Interviewer: The target is a YolD-like family protein from Lysinibacillus: MFLFKGEMNGTMAMLQLKKVHLERDEFELEEIAYALSEAKEEGKIKVFIVHQQQEPLTGMVMKMDANTKLIHIQNEAGDVYKVHFLDILEVLSAE

The starting binder is a nanobody: QVQLVETGGGLVQAGGSLRLSCVASGGIEGFFSMGWFRQAPGKERDFVAGILLIIDYTYYQDSVKGRFTISRDNAKNTVYLQMNSLKPEDTAVYYCKARERGGRGRGILSLVWGRGTLVTVSS

Here is the predicted structure of the unmutated complex.
């Protein structure tokens, strides 16, 4: 859910906009955690649907950081993306 | 082979507190999540609180947020449910649930349930 774009001027207002994590029920949370854990253990490339991102992220789960709640996903080019656990909406097969 | 044993239930006055314990006979390192469910007479089993062990993330049913706390102690192979400000509506049998880690399937067969512990909250 996009929260809001108030009457703001310039880049400073956009930098103050905070991302709101999507709330999910217990089944959704457990399903996503299981899919992430399975993807990490199997070392398979997956497609991740990320909250408020229009493009899917394709890569391998390299780390699930319990301190930050960030999932480290490395794409084919070697770039590492750190995505908050609550922002991962789906974990799909890459084919 | 792995068993979950709940303890700590009992009779308590409204406004009181209880701490439930769930001990896993094989340890909790083999699970990716654990949680508590409850079943009141004539009702379906409802989610109460969970912990995703692999990411150390806790989550709660709205009706218990701020009153109940789930936690773990790896050294004791135990997950706790601290229940504060108890209400008569919290009366139920409380069940511990765990799901195994690993590359196995995602079916219900990976779930382990305890036998439950009764919590009665009197007004």
């Amino acid at each position: 859910m996009f929260l809001f774009k108030g009457e703001m001027n310039g880049t400073m207002a956009m930098l103050q906009l905070k991302k709101v994590h999507l709330e999910r029920d217990e089944f959704e949370l457990e399903e996503i955690a299981y899919a992430l854990s399975e993807a990490k253990e199997e070392g398979k490339i997956k497609v991740f649907i990320v909250h408020q991102q229009q493009e899917p992220l394709t890569g391998m789960v390299m780390k699930m950081d319990a301190n930050t709640k960030l999932i480290h996903i490395q794409n084919e080019a070697g770039d590492v993306y750190k995505v908050h656990f609550l922002d991962i909406l789906e974990v799909l097969s890459a084919e | 082979q792995v068993q979950l044993v709940e303890t700590g239930g009992g009779l308590v006055q409204a406004g009181g507190s209880l701490r439930l314990s769930c001990v896993a006979s094989g340890g909790i390192e083999g699970f990716f999540s654990m949680g508590w469910f409850r079943q009141a007479p004539g009702k379906e089993r409802d989610f109460v609180a969970g912990i995703l062990l692999i990411i150390d993330y806790t989550y709660y049913q709205d009706s218990v947020k701020g009153r109940f706390t789930i936690s773990r102690d790896n050294a004791k192979n135990t997950v706790y449910l601290q229940m504060n400000s108890l209400k008569p509506e919290d009366t139920a049998v409380y069940y511990c649930k765990a799901r195994e880690r690993g590359g196995r399937g995602r079916g219900i067969l990976s779930l382990v349930w305890g036998r439950g512990t009764l919590v009665t909250v009197s007004s």

How does it sit?

Designer: Its CDR2 loop covers a hydrophobic patch around the target's M64, F85 and L86. Binder residues S33, K97 and R99 converge on the target's helical E30, while binder R101 pairs with E41. Numbering is sequential along each chain. Every structure and binding effect here is computed, not measured.

Interviewer: Binder F32 rests on target E30, A33 and Y34, D56 makes a backbone hydrogen bond with K69, and R104 grazes E38. Would F32K, D56N and R104Y together hurt binding?

Designer: Yes, they're predicted to hurt badly, leaving no reliable pose. Losing the F32 ring may matter, but the mutations can't be separated.

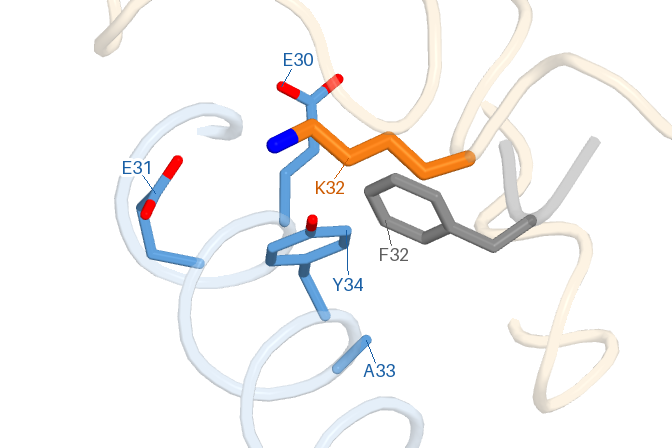
F32K near target E30, A33 and Y34, with the old side chain gray, the new orange and target residues blue. Here and below, any dashes link polar atoms that lie close in one sampled model; only those that persist from model to model count as bonds in the text.

Interviewer: Binder Y57 lies against target F85 and L86. Could you check whether Y57S makes a stronger partner?

Designer: No, a far weaker one is predicted, with no convincing placement. Serine is probably too small and polar for that patch.

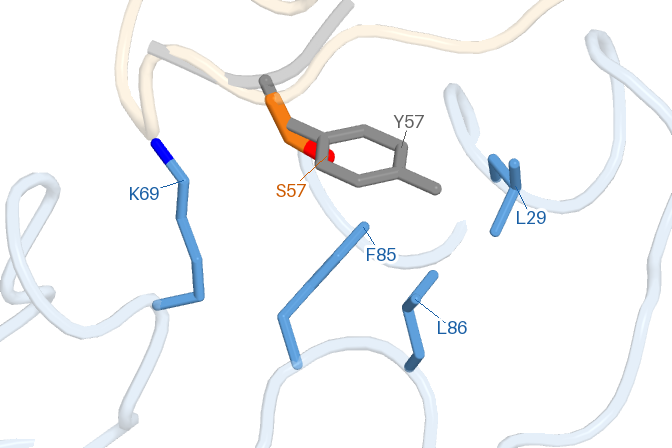
Y57S near target F85 and L86.

Interviewer: Binder L52 touches target E30, A33 and F85, Y57 touches F85 and L86, and G103 brushes E38. Compare the L52I, Y57F, G103S mutant with the starting design: which binds more tightly?

Designer: The mutant, by prediction, so it becomes our template. I52 keeps the same partners, F57 adds K69, and S103 has no lasting contact. Binder R99 also gains a salt bridge to E31. No single mutation can take the credit.

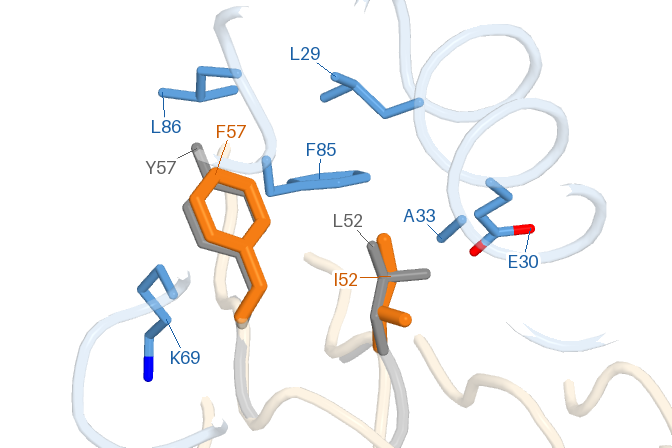
L52I and Y57F near target E30, A33, K69, F85 and L86.

Interviewer: Binder I55 contacts target M64 and F85, and its backbone bonds to K69. Will I55L engage the target more strongly?

Designer: Yes, more strongly in the model, and the template takes it. Leucine keeps those contacts and reaches I71, perhaps because branching farther from the backbone fits this patch better.

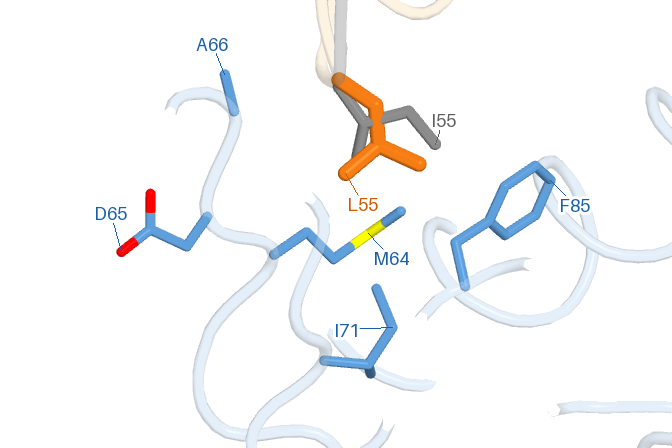
I55L near target M64, I71 and F85.

Interviewer: Binder R101 forms a salt bridge with target E41. Would R101P hurt?

Designer: No, likely no real effect, and the template stays. Proline loses the bridge, but binder R104 pairs with E38, which may compensate.

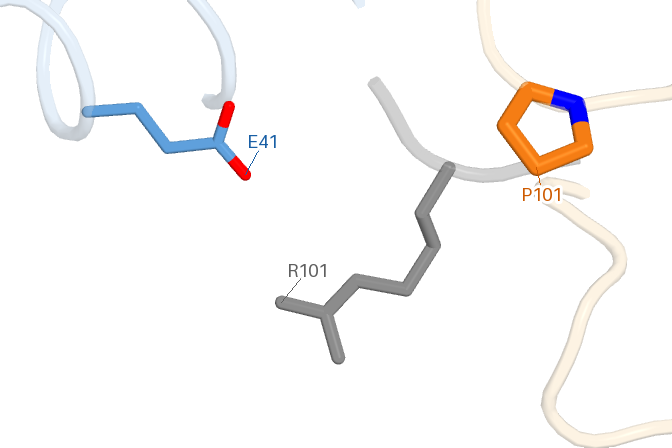
R101P near target E41.

Interviewer: Binder F32 sits on target A33 and Y34. Does F32Y make a stronger partner?

Designer: No, the prediction is a weaker one. Tyrosine keeps only Y34, and binder D62 ends up near the like-charged E23. The added hydroxyl may nudge the binder out of place.

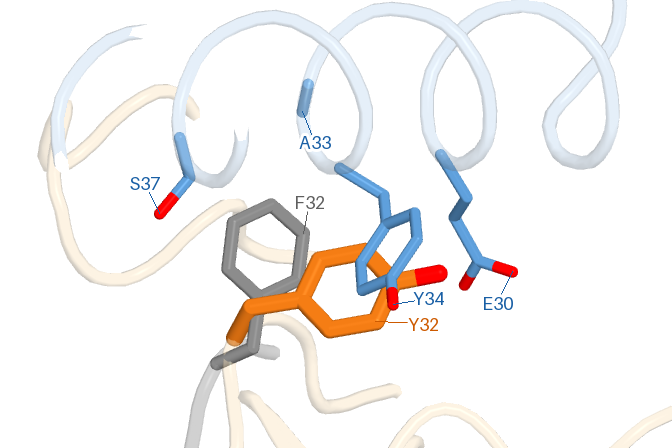
F32Y near target A33 and Y34.

Interviewer: Binder Y59 leans on target E26 and L29 and hydrogen-bonds to E30. Which binds more tightly, Y59N or the template?

Designer: Y59N is expected to, and we keep it. Asparagine hydrogen-bonds to E26, while binder F37 reaches F27 and I52 reaches L29. The smaller side chain may let the helix settle closer.

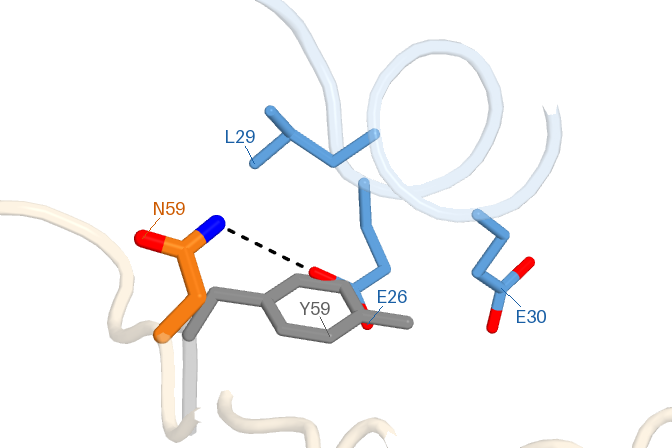
Y59N near target E26, L29 and E30.

Interviewer: Binder S33 touches and hydrogen-bonds to target E30. Will S33H engage more strongly?

Designer: No, far less strongly, the prediction says. Histidine bonds to E26 instead, while binder F37 loses F27 and I52 loses E30. The ring probably crowds this spot.

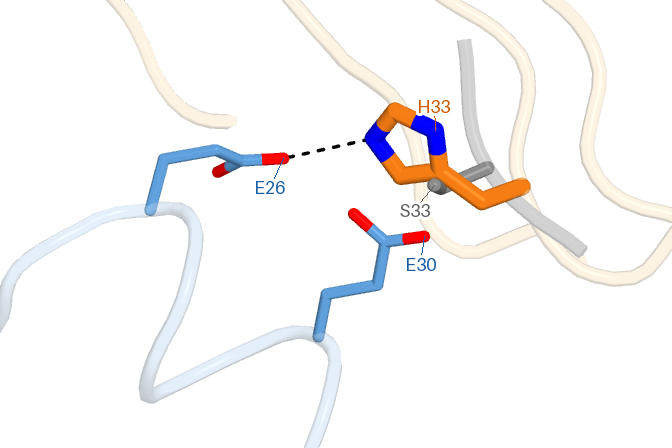
S33H near target E26 and E30.

Interviewer: Binder F31, in CDR1, has no stable contact with the target. Would F31L hurt?

Designer: No, it's predicted to help, actually, and joins the template. Leucine makes no lasting contact either. Binder R101 gains a hydrogen bond to S37, but the contacts don't explain how.

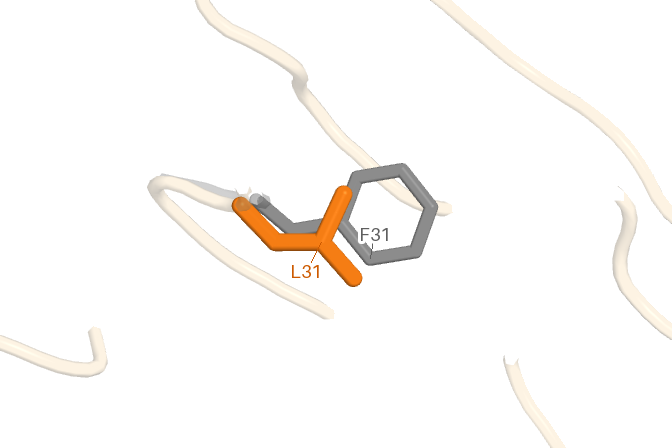
F31L, with no target residue close enough to draw.

Interviewer: Binder F57 meets target K69, F85 and L86. Could you check whether F57L gives a stronger partner?

Designer: No, a weaker one, as modelled. Leucine misses L86, while binder I52 loses F85 and L55 loses I71. A broad ring seems to hold this cluster together.

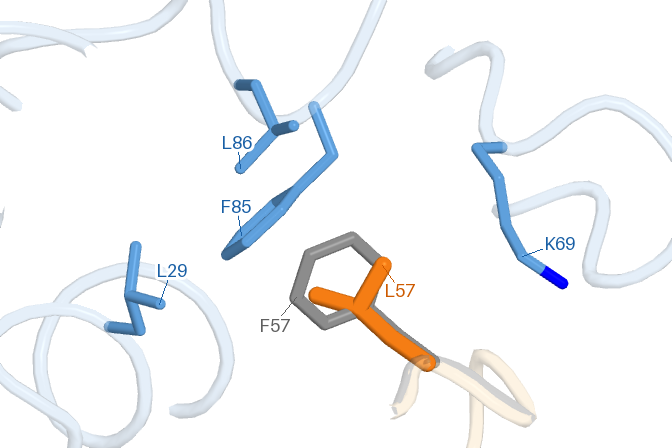
F57L near target K69, F85 and L86.

Interviewer: Binder D56 bonds through the backbone to target K69, N59 bonds to E26, and L109 rests on Y34. Compare the D56E, N59D, L109T mutant with the template: which holds tighter?

Designer: The template, by a wide predicted margin. The mutant adopts another pose, with D59 at the target's N-terminus, T109 on F27 and E56 just skimming A66. Repulsion between D59 and E26 is plausible, though not isolated.

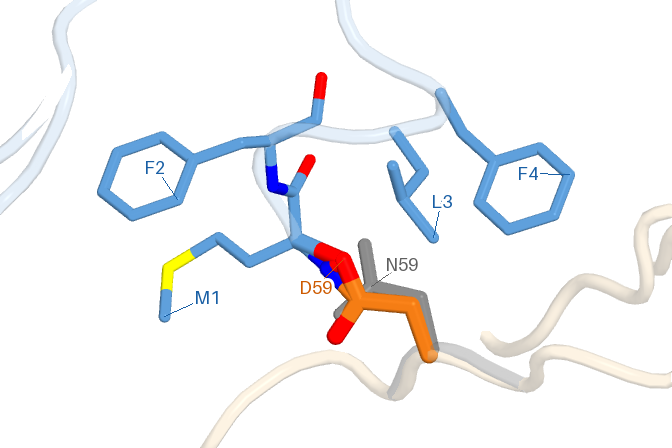
N59D near target M1, F2 and F4, with the old binder laid onto the new pose.

Interviewer: Binder I52 nestles among target L29, E30, A33 and F85. Will I52Y engage more strongly?

Designer: No, much less strongly in the model. Tyrosine bonds to E26 but loses L29, and binder L55 loses its backbone bond to K69. The bulk probably displaces CDR2.

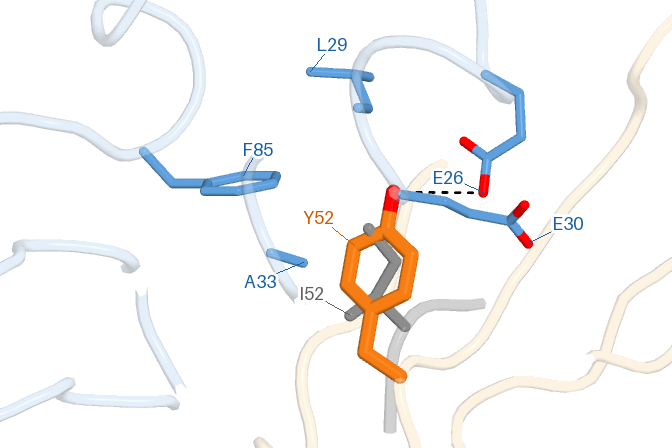
I52Y near target E26, L29, E30, A33 and F85.

Interviewer: At that same site, would I52L hurt?

Designer: Yes, it's predicted to hurt. Leucine loses A33, and binder R99 loses its bridge to E31. Isoleucine's shape apparently fits better, which suggests L52I contributed earlier.

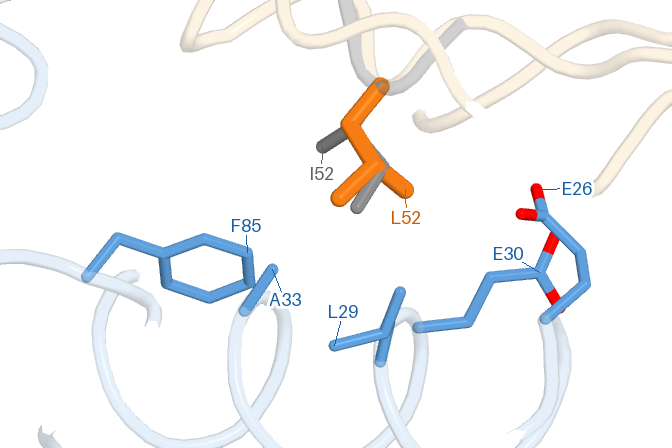
I52L near target L29, E30, A33 and F85.

Interviewer: Binder D56 has its backbone bond to target K69, F57 covers K69, F85 and L86, and I108 grazes Y34. Do D56N, F57R and I108Q give a stronger partner?

Designer: No, a much weaker one is expected, without a credible pose. Arginine would bring positive charge beside K69 and hydrophobic residues, though the other mutations may contribute.

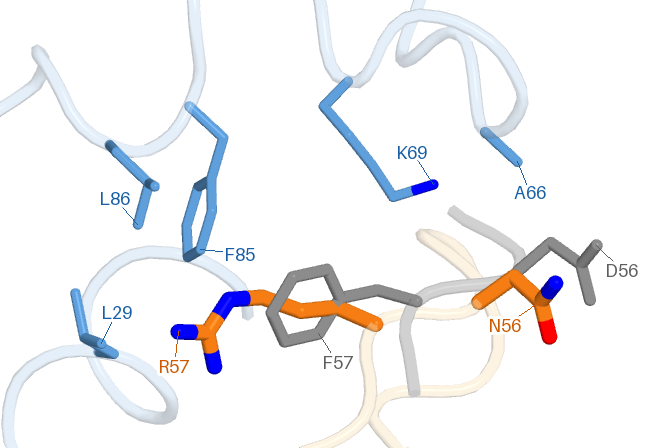
F57R and D56N near target A66, K69, F85 and L86.

Interviewer: Back to binder S33 and its hydrogen bond to target E30. Which binds more tightly, S33A or the template?

Designer: The template is predicted to, by far. Alanine makes no dependable contact, and binder R101 loses S37. Since histidine also fares poorly, this position seems to need both small size and a hydrogen-bonding group.

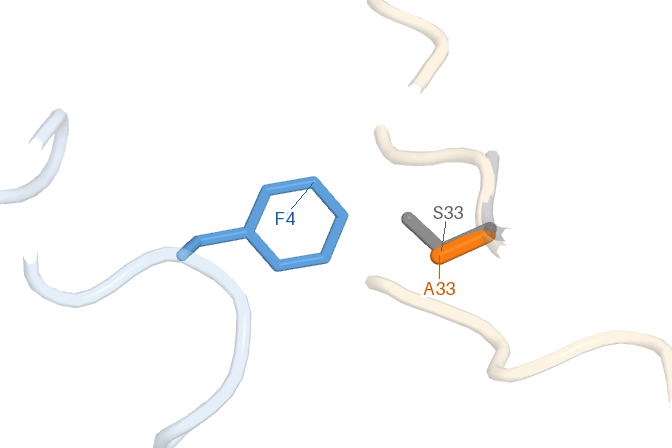
S33A near target F4, with the old binder laid onto the new pose.

Interviewer: And binder F57, on target K69, F85 and L86: will F57A engage more strongly?

Designer: No, far less strongly, by prediction. Alanine can't reach L86, and binder R99 loses E31. Its larger penalty than leucine's fits a need for broad hydrophobic coverage.

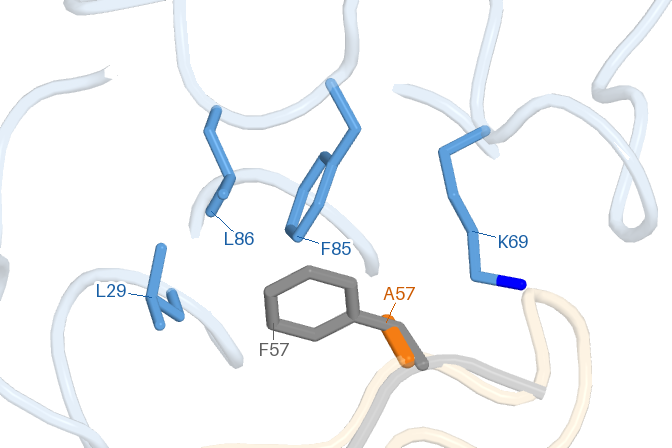
F57A near target K69, F85 and L86.

Interviewer: Which design comes out best overall?

Designer: The one carrying F31L, L52I, I55L, Y57F, Y59N and G103S, predicted to bind far better than the start: QVQLVETGGGLVQAGGSLRLSCVASGGIEGLFSMGWFRQAPGKERDFVAGIILILDFTNYQDSVKGRFTISRDNAKNTVYLQMNSLKPEDTAVYYCKARERGSRGRGILSLVWGRGTLVTVSS

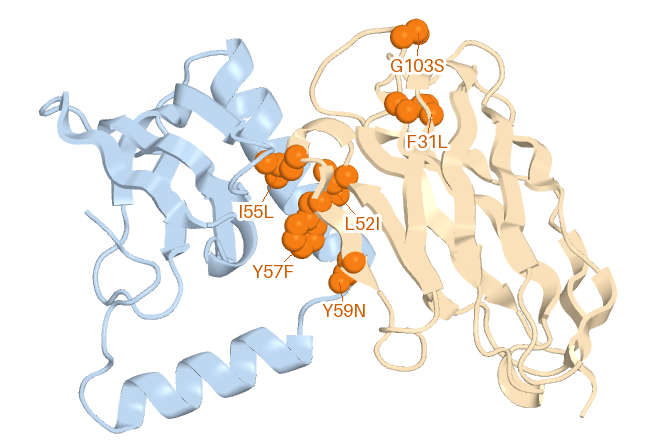
The final complex, with the target pale blue, the binder pale orange and side chains differing from the start as orange spheres.

Interviewer: So what does this target want from a binder?

Designer: The predictions favor a well-fitted hydrophobic CDR2: isoleucine at 52 against the target's helix and F85, leucine at 55 reaching M64 and I71, and an aromatic ring at 57 over F85 and L86, with backbone bonds to K69.

Along the acidic helix, they favor binder serine 33 bonding to E30 and asparagine 59 bonding to E26, with K97 and R99 supplying positive charge. The R101 salt bridge looks replaceable. In CDR1, they prefer phenylalanine at 32, against target A33 and Y34, and leucine at 31, for unclear reasons.

They argue against bulky rings at binder positions 33 and 52, removing the hydroxyl at 33, adding one at 32, and shrinking 57. Charged residues at 32, 57 and 59 are also suspect, though those appear only in combined mutants.